A phenylalanine on a helix of the sulfurtransferase complex subunit TusB, from Nitrincola, marks the site where this nanobody is modelled to sit. Every structure described here, and every gain, loss or tie, is a computed estimate and not a measurement.

Target sequence: MTTLHTLNQAPSNVNLMQSCVGSLQPDDTLLLIEDGVYWLLNTHRAKLPAALKIKALRLDAQARGLTPLVSEVDLIEMDEFINLSVLHNKIVSWF

Starting nanobody: DVQLVESGGGLVQPGGSLRLSCAASESILGGEIMAWYRQGPGEQRELVAVITTPRTIWYADSVKGRFTISRDNAKNMVYLLMSNLRPEDTAVYYCNRLNGGPWGQGTQVTVSS

Predicted structure:
């Protein structure tokens, strides 16, 4: 059983991310949405496990001016989000 | 367990409009990813629209430009405004969390001349 985790809060809520990371299983995916996309900035990303499979919505990163500051391979479109939701057994929203 | 109750379906002529409502039994909509699905006669249930925030929305190609999903977290409501309805939109419409369950009874939409 695999879980797609979504997280929507900025790094100011460290406890939410710590709880999320603590619950991840192998083959789970973390998708950052809304203000959660700020976690991809280098200073914040460095606080997370290096091997973590992490993605973010491009629309949310664009809306916050982050696109030039984060890795392109980590950004996905809404269509890919929907595809991930089908590929995982369940979704857990962290907010 | 949260219960979701769909309403607002009915019989409408092609080109018509309907607004579907989804009422949640408790305040779960603040951070949940909500969706509308539909199931036509003899068909599998298919995803129609997804909303995370008012600015972050997905639509299936078959309804893009005609349907609008929205949410009102203060009222624990999700809506689907359907415009320019076609006979192929005939289905039972369900709301749920994306990849969630269990399912409500749905609301029937019938588009017929």

Numbering runs sequentially along each chain and follows no antibody scheme. The phenylalanine, target Phe81, lies in a helical stretch with Met78, Asp79, Ile82 and Ser85, while nearby strands supply Thr6 and Ile91. All three of the binder's variable loops (CDR1, CDR2 and CDR3) reach this surface, as does framework Leu47. Each variant makes one swap in the incumbent, the best design so far, and is judged against it.

## Variant 1: binder position 56

The swap is threonine 56 to arginine, in CDR2. The threonine hydrogen-bonds to target Asp60 and rests against Met78. Once arginine is in the sequence, predicted affinity is far lower. The binder has no reliable placement, so new contacts cannot be assigned. Arginine could in principle pair with an aspartate, but it is probably too long for this spot.

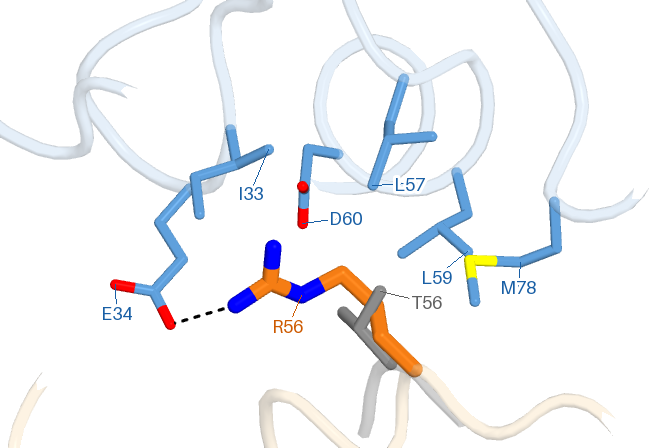
Threonine 56 to arginine near target Leu59, Asp60 and Met78, with the old side chain gray, the new one orange and target residues blue. Here and below, any dashes link polar atoms that lie close in one sampled model; the discussion ignores those that don't recur across predictions.

## Variant 2: binder position 52

Also in CDR2, threonine 52 to asparagine replaces a residue that only grazes target Glu34 and Phe81. With the incumbent as the baseline, the swap sharply lowers predicted affinity. No trustworthy pose emerges. The more polar amide may be hard to accommodate beside an aromatic ring, where it could lose water without finding a hydrogen-bond partner.

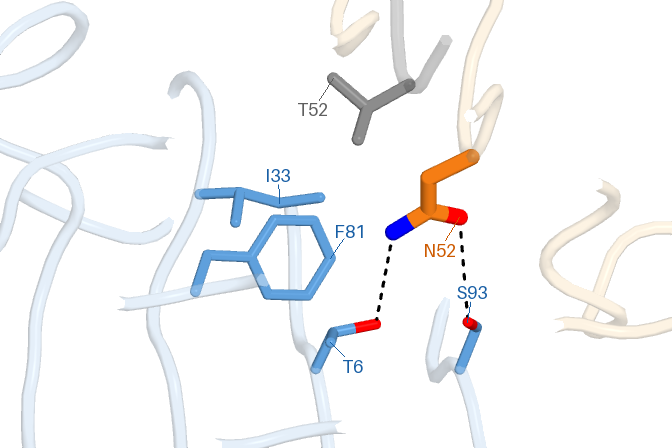
Threonine 52 to asparagine, with target Thr6, Ile33, Phe81 and Ser93.

## Variant 3: binder position 32

Consider glutamate 32 to tryptophan, in CDR1, where the glutamate brushes target Ser93 and Phe95. Relative to the incumbent, computed affinity is neither appreciably raised nor lowered, and the swap is dropped. The tryptophan does lie against Phe95, but aromatic contact with the target's last residue may be too peripheral to add much.

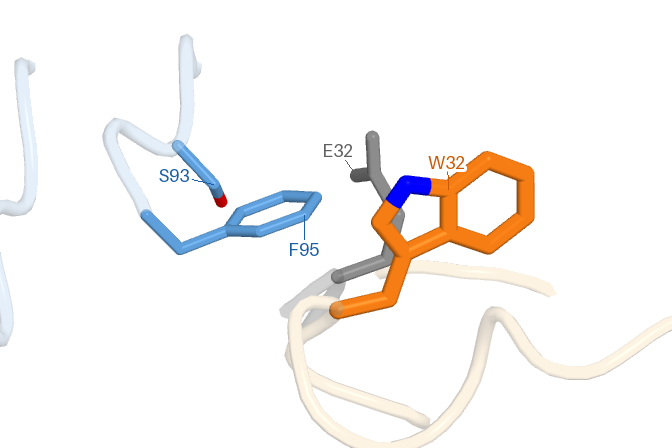
Glutamate 32 to tryptophan, with target Ser93 and Phe95.

## Variant 4: binder position 101

Glycine 101 to glutamate alters a CDR3 residue with no lasting target contact. With this swap, predicted affinity rises, and the variant becomes the incumbent. The glutamate makes no lasting contact either, so the interface does not explain the gain. A stiffer loop or a shift in overall charge could be responsible.

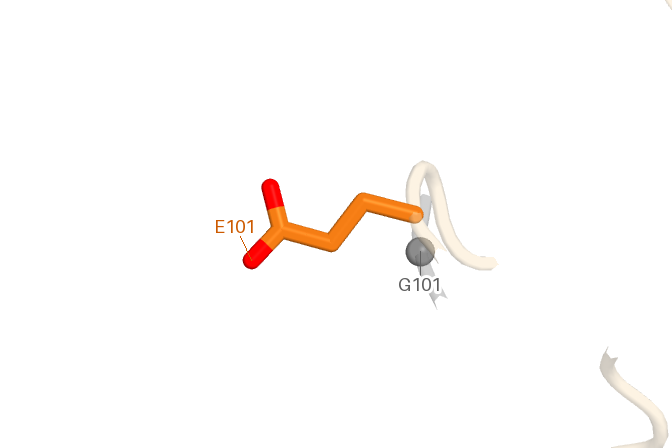
Glycine 101 to glutamate, with no target residue close enough to be drawn.

## Variant 5: binder position 33

In CDR1, isoleucine 33 to tryptophan enlarges a side chain that sits against target Thr6 and Phe81. Once tryptophan is in place, affinity is expected to be lower. The ring keeps both contacts, hydrogen-bonds to Thr6 and reaches the target's Met78 and its own Ile33, while the backbone of binder Gly31 gains a hydrogen bond to target Ser93. These additions may come at the price of crowding or a strained loop.

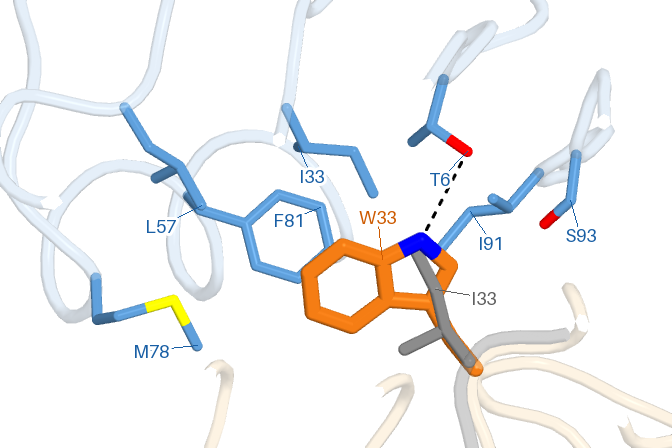
Binder isoleucine 33 to tryptophan, with target Thr6, Ile33, Met78, Phe81 and Ser93.

## Variant 6: binder position 56

Threonine 56 to lysine replaces a residue whose steady contact in the present incumbent is target Met78. Against that baseline, the swap greatly lowers modelled affinity. As with arginine, the binder cannot be placed with confidence. A long, positively charged side chain appears unsuited to the space beside this methionine, even with target Asp60 nearby.

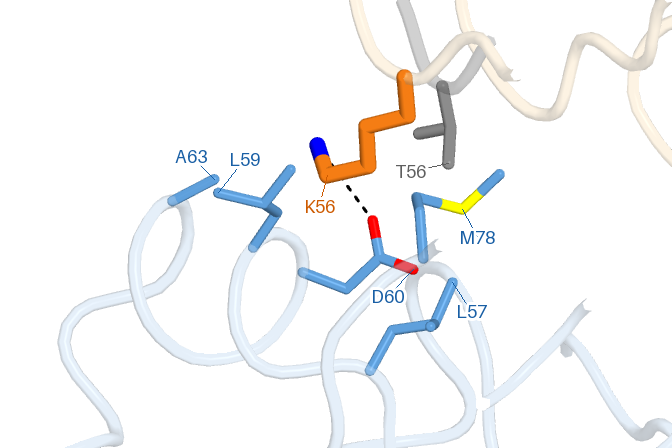
Threonine 56 to lysine, with target Leu57, Leu59, Asp60 and Met78.

## Variant 7: binder position 32

Consider glutamate 32 to lysine, at a residue that now leans on target Phe95. Relative to the incumbent, predicted affinity is much reduced. Lysine leans on Phe95 too, so the contacts do not account for the loss. Since neutral tryptophan was tolerated, gaining a positive charge is a likelier cause than losing the negative one.

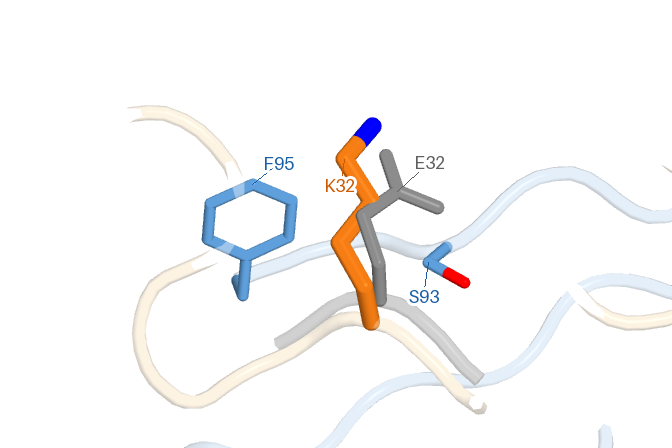
Glutamate 32 to lysine, with target Ser93 and Phe95.

## Variant 8: binder position 57

Isoleucine 57 to glutamine changes a CDR2 residue in glancing contact with target Met78. With this swap, computed affinity stays about where it was, and isoleucine is retained. Glutamine makes the same faint contact. The side chain probably points largely away from the target, leaving its polarity of little consequence.

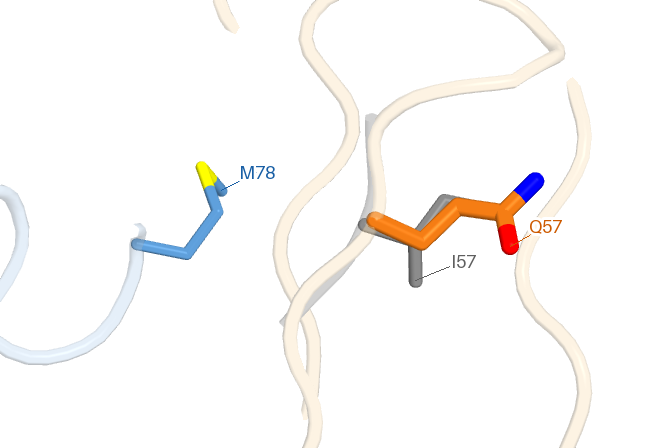
Isoleucine 57 to glutamine, with target Met78.

## Variant 9: binder position 56

Threonine 56 to leucine puts a larger, nonpolar side chain where threonine meets target Met78. Once leucine is in the sequence, predicted affinity is lower. It contacts target Leu59 instead of Met78. Leucine costs less than the charged residues did, but seems too bulky to occupy the threonine's place.

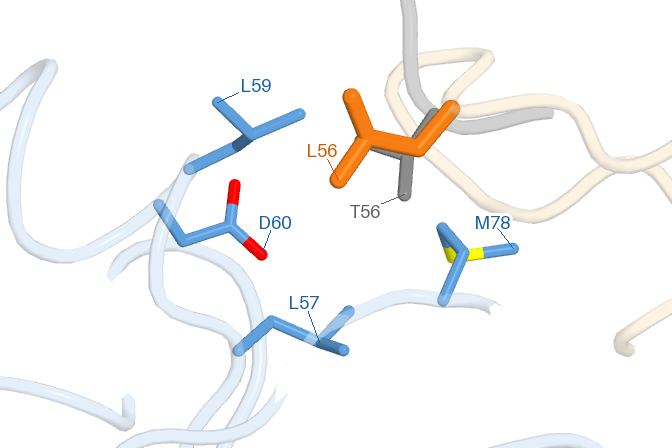
Threonine 56 to leucine, with target Leu57, Leu59, Asp60 and Met78.

## Variant 10: binder position 99

In CDR3, asparagine 99 to tyrosine replaces a residue that hydrogen-bonds to the backbone of target Ser85 and touches Ile91. Taking the incumbent as the baseline, the swap lowers expected affinity. Tyrosine lies against both residues but forms no such bond. A short amide is well shaped to reach a backbone group, and the ring's surface evidently does not compensate.

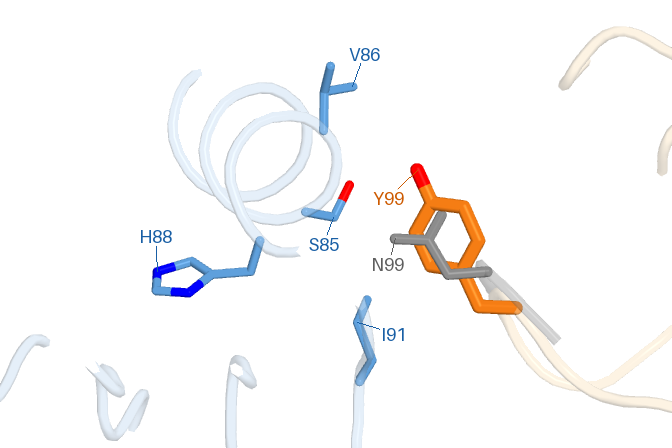
Asparagine 99 to tyrosine, with target Ser85, Val86, His88 and Ile91.

## Variant 11: binder position 31

Consider glycine 31 to tyrosine, in CDR1, where the glycine skims target Asn8, Ser93 and Phe95. Relative to the incumbent, modelled affinity is steeply lowered. The complex has no dependable pose. The loop may pass too close to the target to admit a side chain, or may need a backbone shape that glycine adopts most easily.

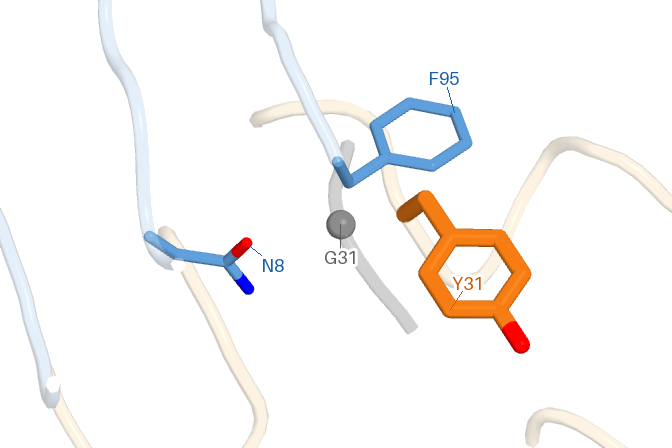
Glycine 31 to tyrosine, with target Asn8 and Phe95.

## Variant 12: binder position 31

Glycine 31 to serine adds a much smaller side chain at the same light contact with target Asn8, Ser93 and Phe95. With serine, predicted affinity falls a long way. The new residue settles against Phe95, a contact that does not explain the drop. That both small and large replacements fare badly suggests the loop relies on glycine's backbone freedom.

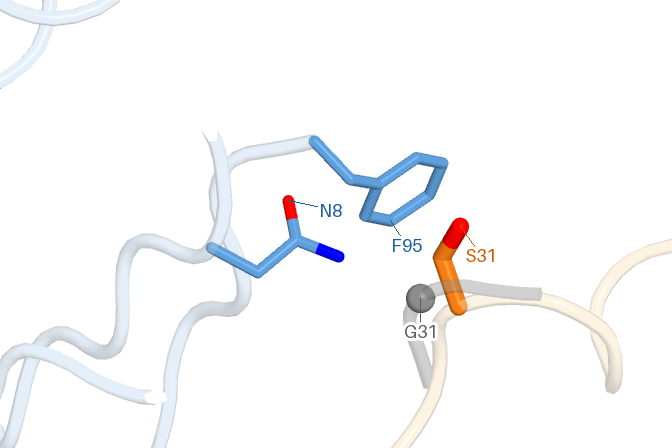
Glycine 31 to serine, with target Asn8 and Phe95.

## Variant 13: binder position 98

Leucine 98 to isoleucine rearranges a CDR3 side chain nestled among target Phe81, Ser85 and Ile91. Once the isomer is in place, computed affinity is far lower. The binding pose becomes uncertain. Size and hydrophobicity are essentially unchanged, so shape is the likely cause: isoleucine branches nearer the backbone, which may spoil the fit or distort the loop.

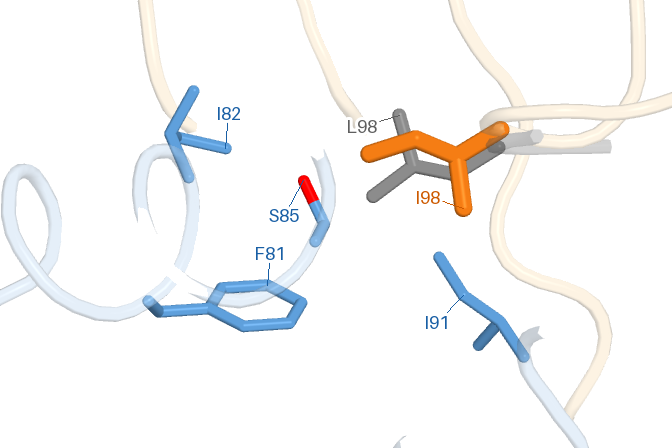
Leucine 98 to isoleucine, with target Phe81, Ile82, Ser85 and Ile91.

## Variant 14: binder position 29

Leucine 29 to isoleucine makes the same exchange in CDR1, where the leucine touches target Phe95. The swap keeps predicted affinity near the incumbent's baseline and is not adopted. Isoleucine has no persistent target contact, while binder Glu32 gains a hydrogen bond to target Ser93. The two changes may cancel, or neither may matter much.

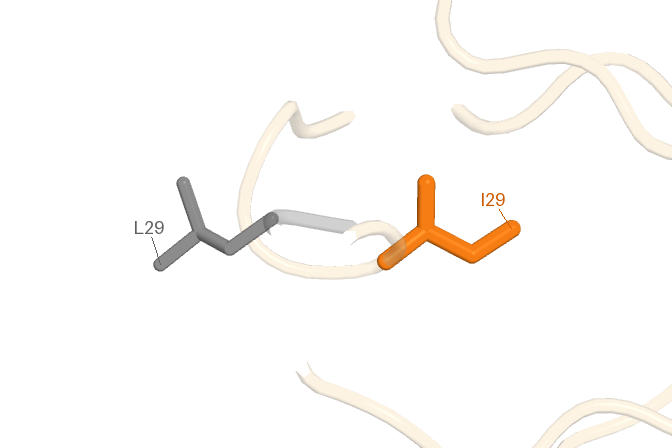
Leucine 29 to isoleucine, with the old binder laid onto the new pose and no target residue close enough to be drawn.

## Variant 15: binder position 98

Consider leucine 98 to glutamine, again at the contact with target Phe81, Ser85 and Ile91. Relative to the incumbent, expected affinity is greatly lowered. No convincing arrangement of the complex is found. A polar amide is a poor partner for phenylalanine and isoleucine. Together with the isomer's result, this suggests a need for both leucine's shape and its nonpolar surface.

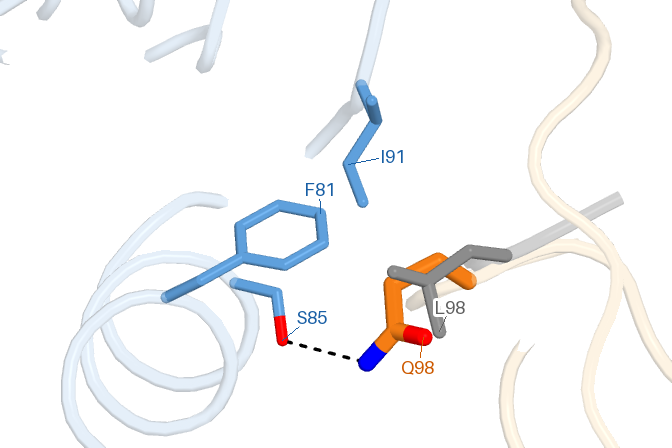
Leucine 98 to glutamine, with target Phe81, Ser85 and Ile91.

## Variant 16: binder position 52

Threonine 52 to valine exchanges a hydroxyl for a methyl group on a residue that just reaches target Phe81. With valine, predicted affinity rises, and this variant takes over as the incumbent, keeping Glu101. Valine lightly touches target Ile33, Met78 and Phe81. These nonpolar neighbours probably favor a hydrocarbon of threonine's shape, which also fits the loss seen with asparagine.

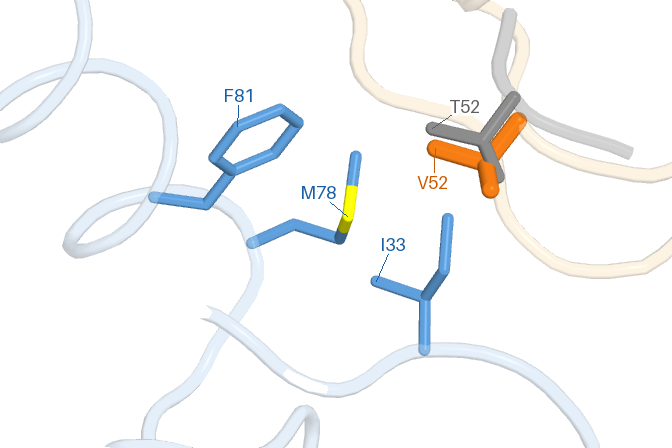
Threonine 52 to valine, with target Ile33, Met78 and Phe81.

## Variant 17: binder position 30

Glycine 30 to serine alters a CDR1 residue in marginal contact with target Asn8. Once serine is in the sequence, modelled affinity is essentially unchanged, and glycine stays. The serine has no sustained target contact. Unlike binder position 31 beside it, this spot appears to have room for a small side chain.

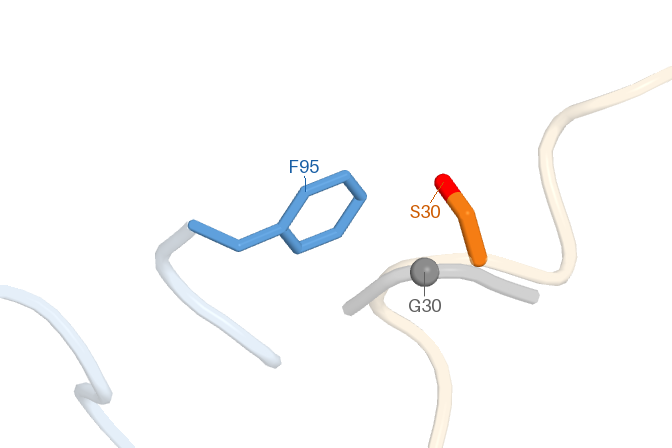
Glycine 30 to serine, with target Phe95.

## Variant 18: binder position 56

Threonine 56 to valine preserves the shape of the side chain that abuts target Met78. With the incumbent as the baseline, the swap lowers predicted affinity. Valine still abuts Met78, so that contact does not explain the result. The hydroxyl may matter near target Asp60, although the hydrogen bond of the starting model is not steady in the incumbent.

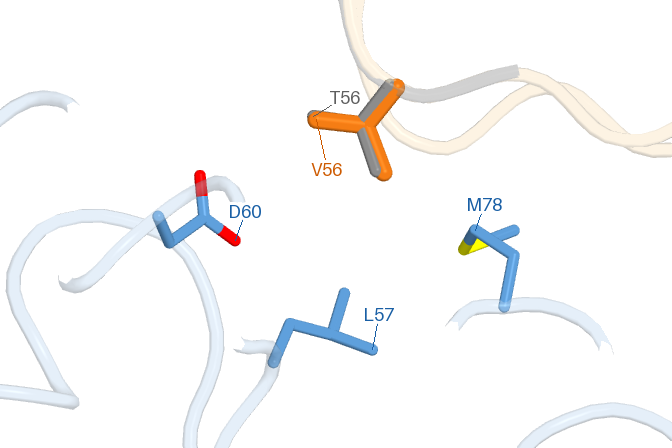
Threonine 56 to valine, with target Leu57, Asp60 and Met78.

## Variant 19: binder position 53

Consider threonine 53 to asparagine, in CDR2, where the threonine lies against target Glu34. Relative to the incumbent, computed affinity is raised, and the swap is kept. Asparagine hydrogen-bonds to Glu34. Its amide reaches farther than threonine's hydroxyl, which plausibly lets it donate to the carboxylate.

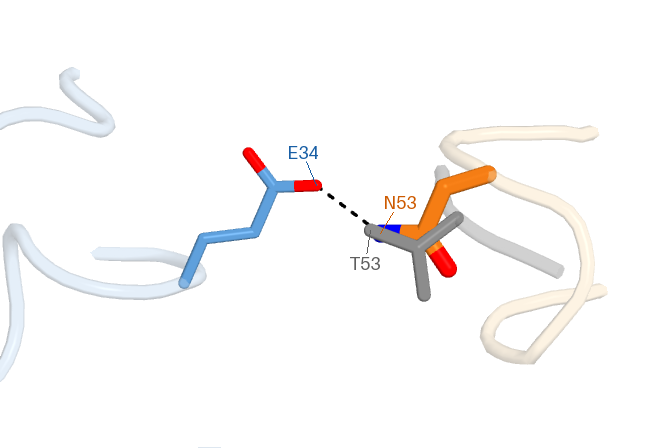
Threonine 53 to asparagine, with target Glu34.

## The resulting design

The best design overall combines glycine 101 to glutamate, threonine 52 to valine and threonine 53 to asparagine. Its predicted affinity is far above that of the starting nanobody, and its interface is modelled with confidence.

Final nanobody: DVQLVESGGGLVQPGGSLRLSCAASESILGGEIMAWYRQGPGEQRELVAVIVNPRTIWYADSVKGRFTISRDNAKNMVYLLMSNLRPEDTAVYYCNRLNGEPWGQGTQVTVSS

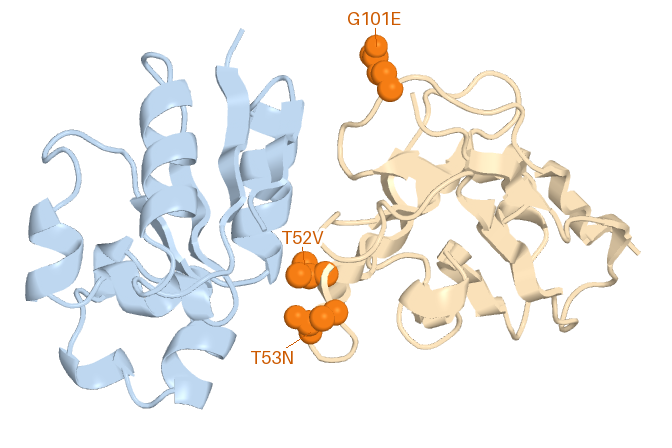
The whole final complex, with the target pale blue, the binder pale orange and side chains that differ from the start as orange spheres.

## What the predictions favor

The predictions favor closely fitted nonpolar side chains around target Phe81: leucine at binder position 98, isoleucine at 33 and valine at 52. Binder Leu47, Val50 and Trp58 cover target Ile82, with Trp58 also touching Met78 and hydrogen-bonding to Asp79, although none of these binder residues was varied.

Short polar side chains are preferred where the target offers a partner: binder Asn53 for target Glu34, and binder Asn99 for the backbone of target Ser85. At binder position 56, beside target Met78, threonine outperforms every replacement tried. Glycine is favored at 31, and glutamate at 101 helps without a steady contact. Binder positions 29, 30 and 57 tolerate the swaps tried there.

The models argue against positive charge at binder positions 32 and 56, large aromatics at 31, 33 and 99, amides at 52 and 98, and even leucine's isomer at 98. Matching shape and polarity appears to serve this target better than simply adding contact.